# A Nanobody Against the Toxin RelE

The target is the addiction module toxin RelE from the Patescibacteria group, possibly a single domain of it.

Target sequence: MEIEYHRNFKKTFRKRDKKIQSRFFERLSVFMENQFHYSLNNHALTGKFKGVRSFDITGDVRVHYEQVGDVIVLINIGTHSELY

Starting nanobody sequence: EVQVVESGGGLVQPGGSLRLSCAASGFSLSDKYVWLGWYRQAPGNQHERVAIINYKDFTKYPDSVKGRFTISRDNAKNTGYLQMNSLKSEDTAVYYCAAVDLVTLRGPYWGQGTQVTVSS

This is the structural model for those sequences.
């Protein structure tokens, strides 16, 4: 499993405050330990987001990603209202 | 400049042992959110991850090597290790060390690889 960061992810990540950025690294570490750890609420999205998965950073902040083989591509981070 | 350099590969008989080293420079293996992994590739195959360790000493192994391989790190030497015991012919591959510091938002830094050959 390898992590890649989409240009859009880097852009939206820089907009998050330091607490959210720090929480993201904690949650990414959990993800790398166990991609489907229950606390991540990792799930596939549907409709216009078909092919995208989501996992939780906080109660409201999410990360969207795609998986291509063994590669995890992080594509966006934001609040529910910012993402959807 | 971030680098990792593998060493310790060689020829060994079945049932034998080898210890691979991964010398890191440009970053610290003990930094928060740093991960180190060992991967292997036999001709015609994709990379297989055989061990990972993170800054909290979480480790994980696939079933193919669990109980035979042990990943570790020595923070004072900034070096990771892969102890490989009870080696089998199917362990023959080029072994790669890869490191990532999650806070950089970059992909892994790969070494150039070290050959391990298990043969009578």
């Amino acid at each position: 499993m390898e992590i890649e960061y989409h240009r859009n992810f880097k852009k939206t990540f820089r907009k998050r405050d330091k607490k959210i950025q720090s929480r993201f690294f904690e949650r990414l570490s959990v993800f790398m330990e166990n991609q489907f750890h229950y606390s991540l609420n990792n799930h596939a999205l549907t409709g216009k987001f078909k092919g995208v998965r989501s996992f939780d950073i906080t109660g409201d902040v999410r990360v969207h990603y795609e998986q291509v083989g063994d590669v995890i591509v992080l594509i966006n981070i934001g609040t529910h209202s910012e993402l959807y | 400049e971030v680098q990792v350099v593998e060493s310790g590969g060689g020829l060994v008989q079945p049932g034998g042992s080898l210890r691979l080293s991964c010398a890191a420079s440009g970053f610290s293996l003990s930094d928060k959110y740093v991960w180190l992994g060992w991967y292997r590739q036999a001709p015609g195959n994709q990379h297989e991850r055989v061990a990972i360790i993170n800054y909290k000493d979480f480790t994980k192994y696939p079933d193919s090597v669990k109980g035979r391989f042990t990943i570790s790190r020595d923070n004072a030497k900034n070096t990771g290790y892969l102890q490989m015991n009870s080696l089998k012919s199917e362990d023959t591959a080029v072994y790669y060390c890869a490191a990532v510091d999650l806070v950089t938002l970059r992909g892994p830094y790969w070494g150039q690889g070290t050959q391990v050959t298990v043969s009578s």

The site is mostly helical. Target residues Phe25, Leu28 and Met32 offer nonpolar surface alongside polar Ser29 and acidic Glu26 and Glu33. Phe13 and the strand residue Tyr5 add aromatic surface.

In the starting nanobody, CDR1 places Tyr33 against target Phe25 and Glu26, and Trp35 against target Ser29, Met32 and Glu33. CDR2 meets Glu33 through a salt bridge from Lys56, packing from Phe58 and a hydrogen bond from Lys60 to the glutamate's backbone. In CDR3, Leu102 touches target Leu28 and Met32, Val103 touches target Phe25, and Leu105 spans target Tyr5, Phe13 and Phe25.

All structures and binding effects here are computational predictions, not measurements. Numbering runs sequentially along each chain, without an antibody scheme. Every mutation is in the nanobody, and each candidate is built from and compared with the current lead, initially the starting design.

## Phenylalanine 58 to tryptophan

Tryptophan here is expected to hurt binding greatly. Phe58 rests against target Glu33, but with the larger ring the nanobody has no reliable placement, so no new contacts can explain the loss. The starting design remains the lead.

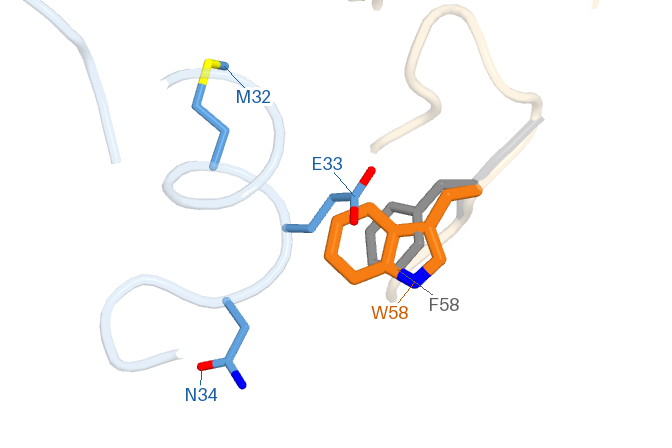
Phenylalanine 58 to tryptophan, laid onto the earlier pose, with the old side chain gray, the new one orange and target Met32, Glu33 and Asn34 blue. Throughout, dashed lines are the polar contacts of just the one model drawn; the discussion ignores those that don't recur across predictions.

## Valine 103 to threonine

The threonine candidate ranks higher and becomes the current lead. Threonine keeps valine's branched shape and its contact with target Phe25 while exchanging a methyl for a hydroxyl. Nanobody Leu105 loses its own contact with Phe25, so the contacts offer no clear reason for the gain.

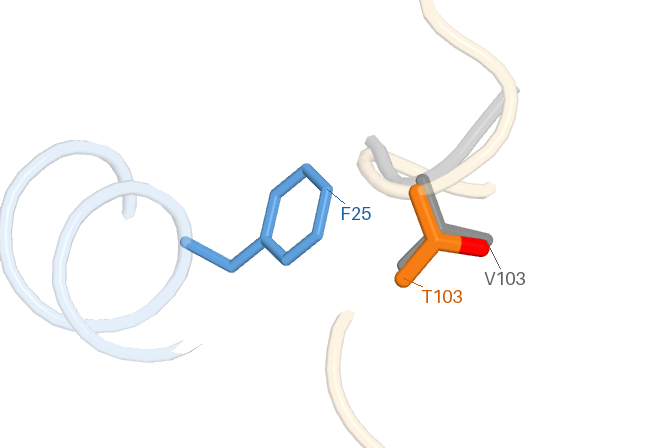
Valine 103 to threonine beside target Phe25.

## Phenylalanine 58 to valine, threonine 103 to leucine

This pair is computed to be strongly unfavorable. It shrinks the side chain beside target Glu33 and enlarges the one beside target Phe25. No dependable complex emerges, and either change could be responsible.

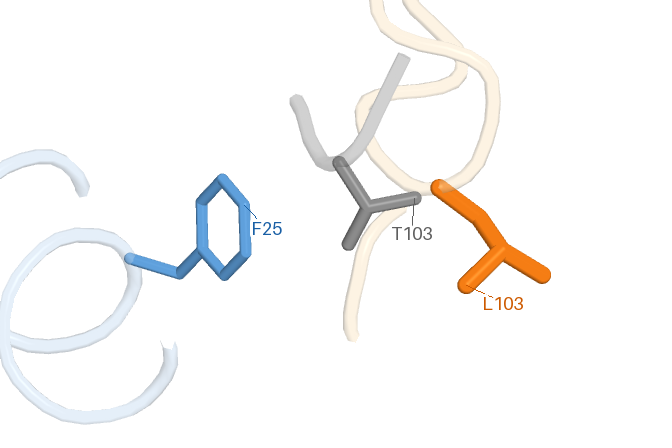
Threonine 103 to leucine, laid onto the earlier pose near target Phe25.

## Asparagine 54 to histidine

With histidine, the nanobody is predicted to bind far worse. In the lead, Asn54 of CDR2 hydrogen bonds to target Glu33. The candidate's placement is uncertain, but a bulkier ring may be unable to reproduce the amide's bonding geometry.

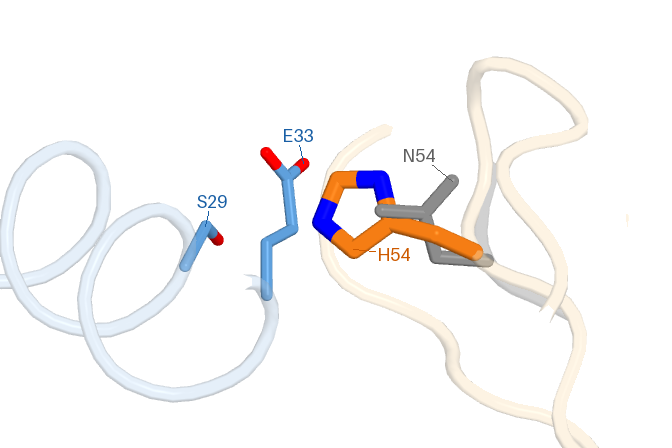
Asparagine 54 to histidine, laid onto the earlier pose near target Ser29 and Glu33.

## Tyrosine 33 to phenylalanine, phenylalanine 58 to tryptophan

Together these mutations are expected to help, and both join Thr103 in the lead. Nanobody Phe33 keeps the contacts with target Phe25 and Glu26 without a hydroxyl, Trp58 lies against target Glu33, and Leu105 regains target Phe25.

Trp58 alone ranks far lower in the starting design, so its effect appears to depend on context. Both Phe33 and Thr103 distinguish this background from that one, and their contributions are not separated.

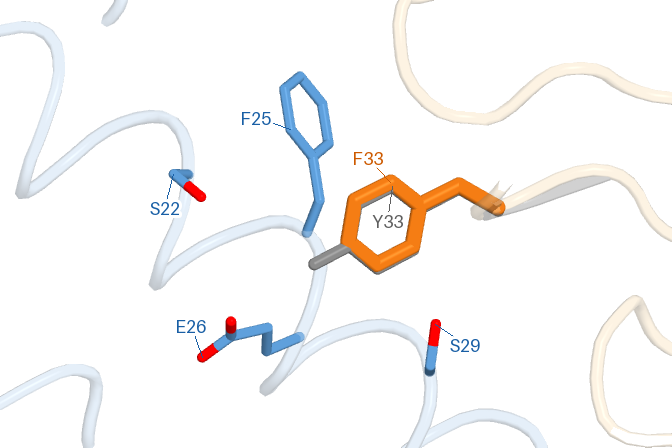
Tyrosine 33 to phenylalanine among target Ser22, Phe25, Glu26 and Ser29.

## Tryptophan 35 to leucine, leucine 102 to tyrosine

The candidate ranks far lower and finds no convincing binding mode. It removes a broad ring from target Ser29, Met32 and Glu33 and adds one where leucine meets target Leu28 and Met32. Lost packing and crowding are both plausible causes.

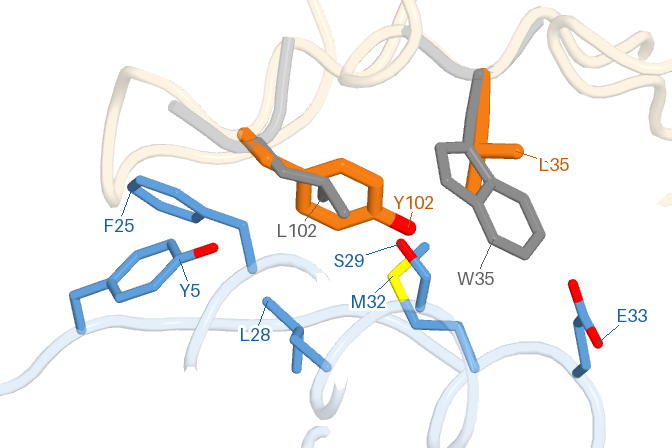
Leucine 102 to tyrosine and tryptophan 35 to leucine, laid onto the earlier pose near target Leu28, Ser29, Met32 and Glu33.

## Tyrosine 55 to leucine, leucine 102 to phenylalanine

These changes are expected to hurt severely. Leucine cannot supply the side-chain hydrogen bonding that Tyr55 offers target Ser29, and phenylalanine may fit poorly against target Leu28 and Met32. The modelled complex is too uncertain to distinguish these explanations.

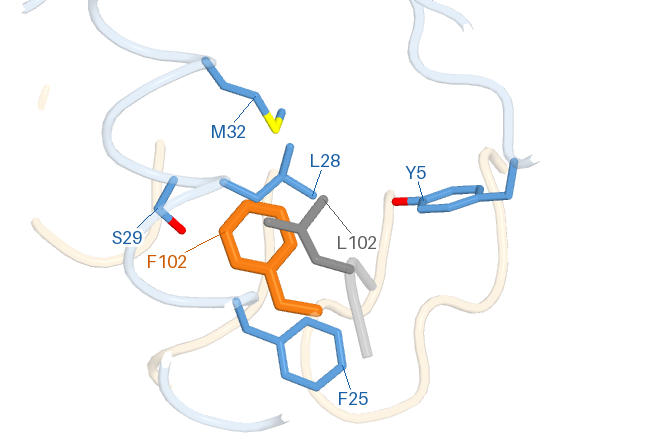
Leucine 102 to phenylalanine, laid onto the earlier pose near target Phe25, Leu28 and Met32.

## Tryptophan 58 to tyrosine, threonine 103 to alanine

This candidate is predicted to bind much worse. Both side chains shrink, which could reduce packing against target Glu33 and Phe25, respectively. Without a reliable pose, that remains conjecture.

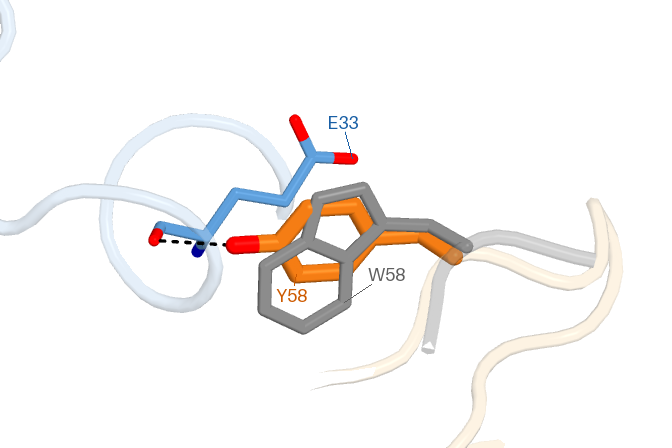
Tryptophan 58 to tyrosine beside target Glu33.

## Lysine 56 to arginine, aspartate 101 to leucine

The combination is computed to be favorable, and both mutations are carried forward. Arg56 preserves the salt bridge to target Glu33, using a guanidinium group well suited to pairing with a carboxylate. Position 101 makes no lasting target contact as either residue, but its neighbor Leu102 now also reaches target Phe25. The gain could reflect a better salt bridge, an adjusted CDR3 loop or both.

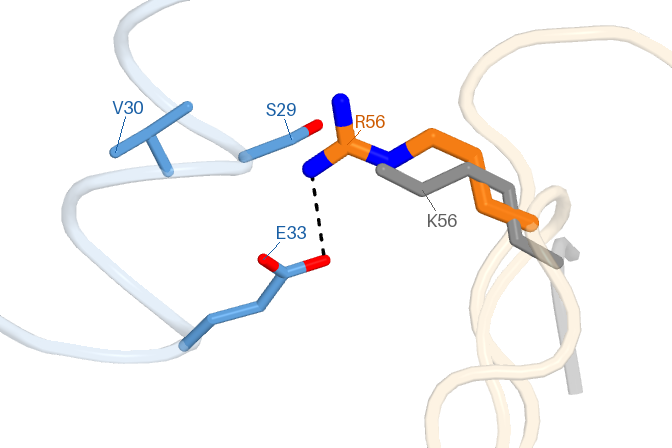
Lysine 56 to arginine near target Ser29, Val30 and Glu33.

## Asparagine 54 to tyrosine, arginine 106 to leucine

This pair ranks much lower. The nanobody shifts, and position 54 trades its hydrogen bond to target Glu33 for packing against target Met32. Position 106 grazes target Lys10 instead of Tyr5.

Nanobody Trp35 exchanges target Glu33 for Leu28, and nanobody Lys60 picks up target Glu33 and the Met32 backbone. These gains apparently cannot offset the disrupted CDR2 network, which also loses the Tyr55 hydrogen bond and the Arg56 salt bridge.

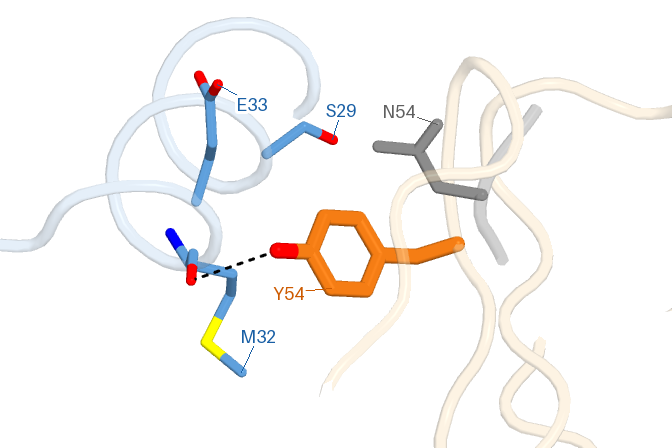
Asparagine 54 to tyrosine near target Ser29, Met32 and Glu33.

## Arginine 106 to phenylalanine

Phenylalanine at this position is expected to hurt. Both the old and new side chains only brush target Tyr5, so direct contacts do not explain the decline.

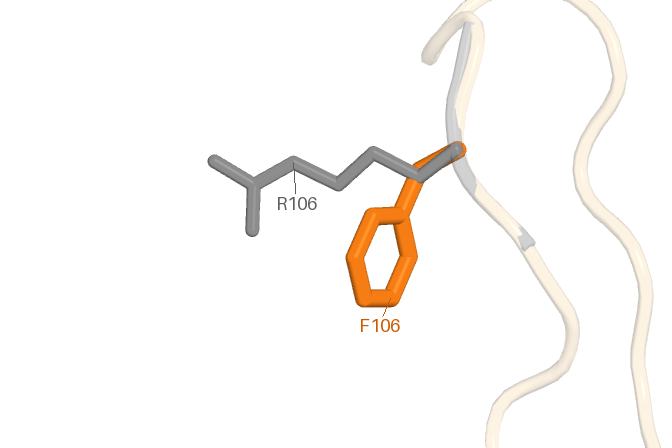
Arginine 106 to phenylalanine, with no target residue close enough to draw.

## Tyrosine 55 to threonine, leucine 105 to tryptophan

The candidate is computed to be highly unfavorable, and its pose shifts. The shorter Thr55 loses both the hydrogen bond and the packing with target Ser29. Trp105 keeps target Tyr5 and Phe13 and reaches Phe9 and Lys10, but leaves Phe25. The indole's wider reach does not rescue the pair.

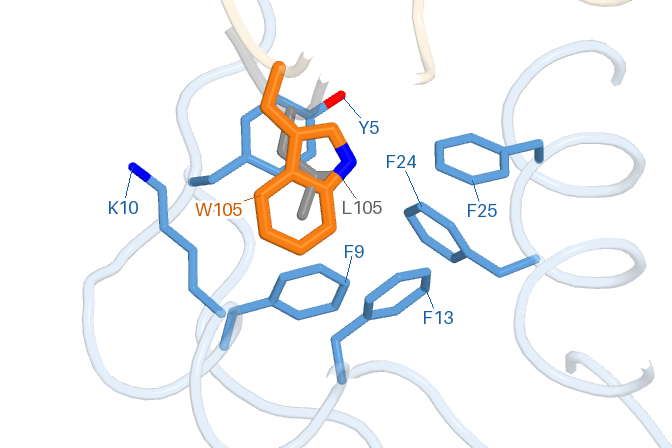
Leucine 105 to tryptophan among target Tyr5, Phe9, Lys10, Phe13 and Phe25.

## Phenylalanine 33 to histidine, leucine 102 to tryptophan

With these mutations, predicted binding is far worse and the nanobody cannot be placed with confidence. Histidine brings a more polar ring to target Phe25 and Glu26, while tryptophan may be too large for leucine's place against target Phe25, Leu28 and Met32.

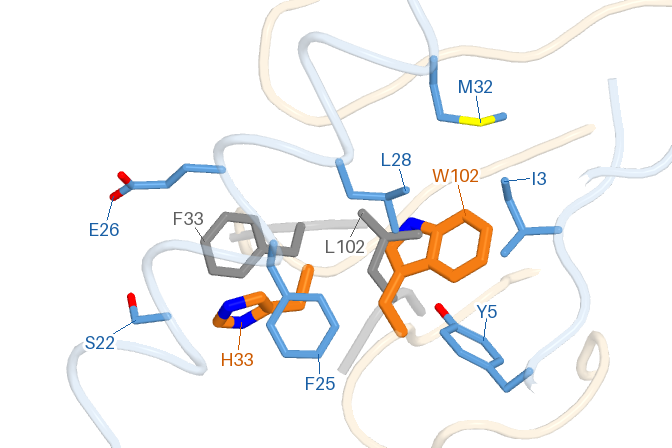
Leucine 102 to tryptophan and phenylalanine 33 to histidine near target Phe25, Glu26, Leu28 and Met32.

## Asparagine 54 to proline, leucine 105 to glycine

This candidate ranks far below the lead and adopts a different pose. Pro54 gives up the hydrogen bond to target Glu33. Gly105 forms a backbone-to-backbone hydrogen bond with target Tyr5 but has no side chain to cover Tyr5, Phe13 and Phe25. Both mutations may also alter loop shape, since proline restricts a backbone and glycine loosens it.

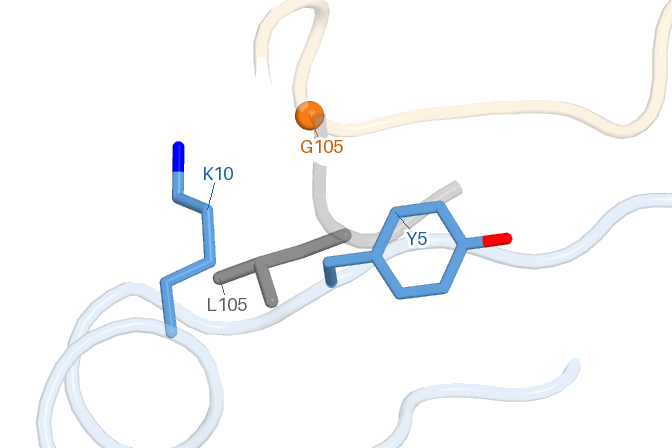
Leucine 105 to glycine near target Tyr5 and Lys10, with the old nanobody laid onto the new pose.

## Tryptophan 58 to lysine, leucine 102 to valine

The two changes are expected to hurt substantially. Lys58 still meets target Glu33, and Val102 still meets target Phe25, Leu28 and Met32. Elsewhere, however, Trp35 loses target Ser29 and Leu105 loses target Phe25. The smaller side chains may touch the same partners while supporting a looser interface.

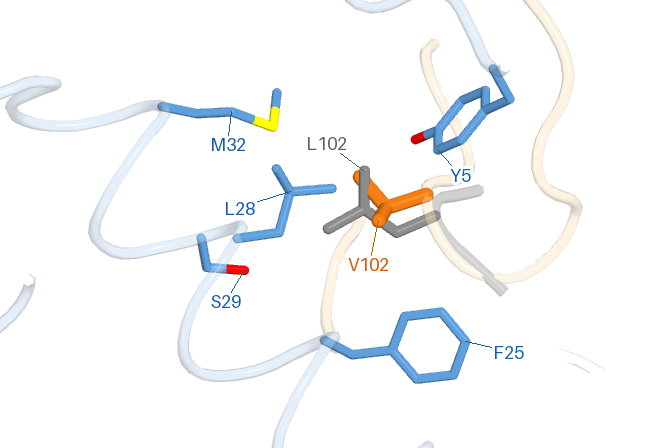
Leucine 102 to valine near target Phe25, Leu28 and Met32.

## Leucine 102 to aspartate

Aspartate is computed to be very unfavorable, leaving no trustworthy pose. This single mutation replaces the hydrocarbon against target Phe25, Leu28 and Met32 with a carboxylate. The likely cost is stripping water from a charge that these nonpolar partners cannot stabilize.

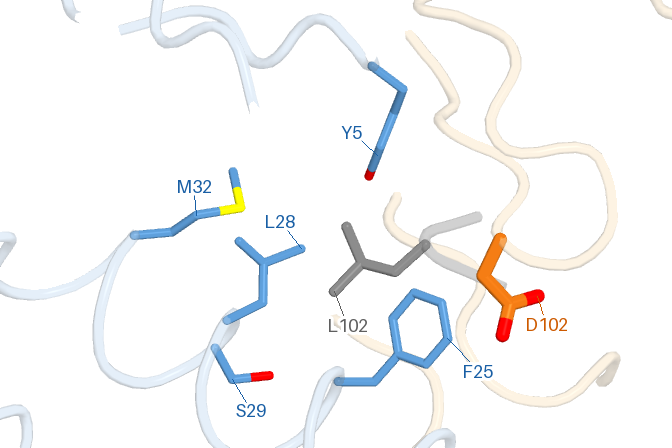
Leucine 102 to aspartate near target Phe25, Leu28 and Met32.

## Phenylalanine 33 to leucine, leucine 105 to phenylalanine

This exchange is predicted to bind much worse. Nanobody Leu33 retains target Phe25 but loses Glu26, and the hydrogen bond from Tyr55 to target Ser29 disappears. Phe105 keeps leucine's partners. The visible losses thus lie outside CDR3, although either mutation could cause them.

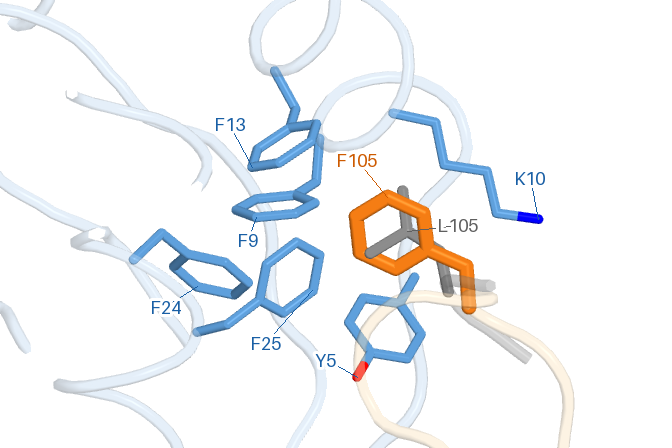
Leucine 105 to phenylalanine among target Tyr5, Phe13 and Phe25.

## Tryptophan 35 to phenylalanine

The phenylalanine candidate ranks about level with the lead, which keeps Trp35. The smaller ring holds target Ser29 and Met32 but no longer reaches Glu33, suggesting that this particular contact is dispensable.

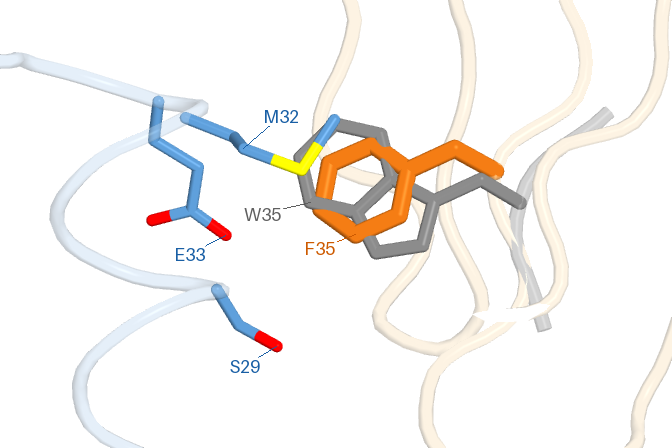
Tryptophan 35 to phenylalanine near target Ser29, Met32 and Glu33.

## Asparagine 54 to serine, leucine 102 to isoleucine

This pair ranks lower. Ser54 only skims target Glu33, perhaps being too short to keep asparagine's hydrogen bond. Ile102 retains target Phe25, Leu28 and Met32, but nanobody Leu105 loses Phe25. Neither mutation can be assigned the decline alone.

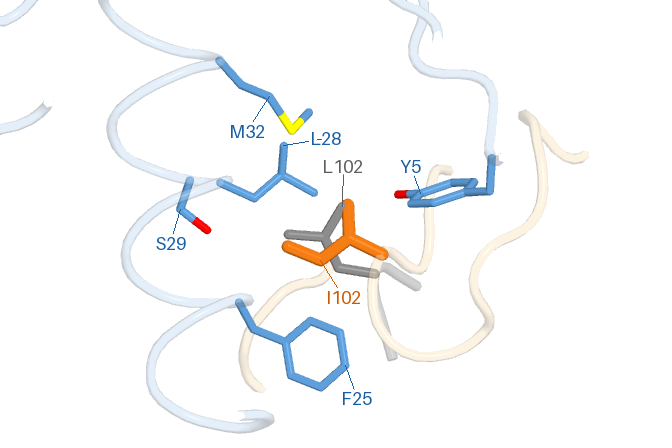
Leucine 102 to isoleucine near target Phe25, Leu28 and Met32.

## The resulting design

The best design is the lead established by lysine 56 to arginine and aspartate 101 to leucine. It also carries valine 103 to threonine, tyrosine 33 to phenylalanine and phenylalanine 58 to tryptophan. It ranks far above the starting nanobody, and its interface is predicted with confidence.

Final sequence: EVQVVESGGGLVQPGGSLRLSCAASGFSLSDKFVWLGWYRQAPGNQHERVAIINYRDWTKYPDSVKGRFTISRDNAKNTGYLQMNSLKSEDTAVYYCAAVLLTTLRGPYWGQGTQVTVSS

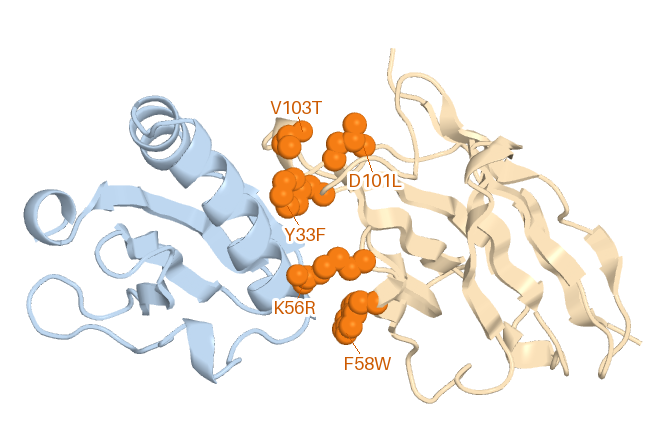
The whole final complex, with the target pale blue, the nanobody pale orange and side chains that differ from the start as orange spheres.

## What the target wants from a binder

On the target's nonpolar surface, the predictions favor medium-sized aliphatic side chains: Leu102 against target Phe25, Leu28 and Met32, and Leu105 against target Tyr5, Phe13 and Phe25. Every candidate replacing either leucine ranks lower, although only aspartate at 102 is tested alone. At position 103, threonine is favored over valine.

Around target Ser29 and Glu33, they favor a polar CDR2 network. Tyr55 hydrogen bonds to the serine, while the glutamate receives a hydrogen bond from Asn54, a salt bridge from Arg56 and packing from Trp58. That tryptophan is supported only alongside nanobody Phe33 and Thr103, and Arg56 only alongside Leu101.

In CDR1, they favor phenylalanine at 33 over target Phe25 and Glu26, and accept either tryptophan or phenylalanine at 35. Nanobody Lys32 forms a salt bridge with target Glu26, though its importance is untested.

The predictions argue most directly against an acid at 102, histidine at 54 and phenylalanine at 106. Paired mutations also caution against enlarging or shrinking the leucines at 102 and 105, or giving up the CDR2 hydrogen bonds for additional packing.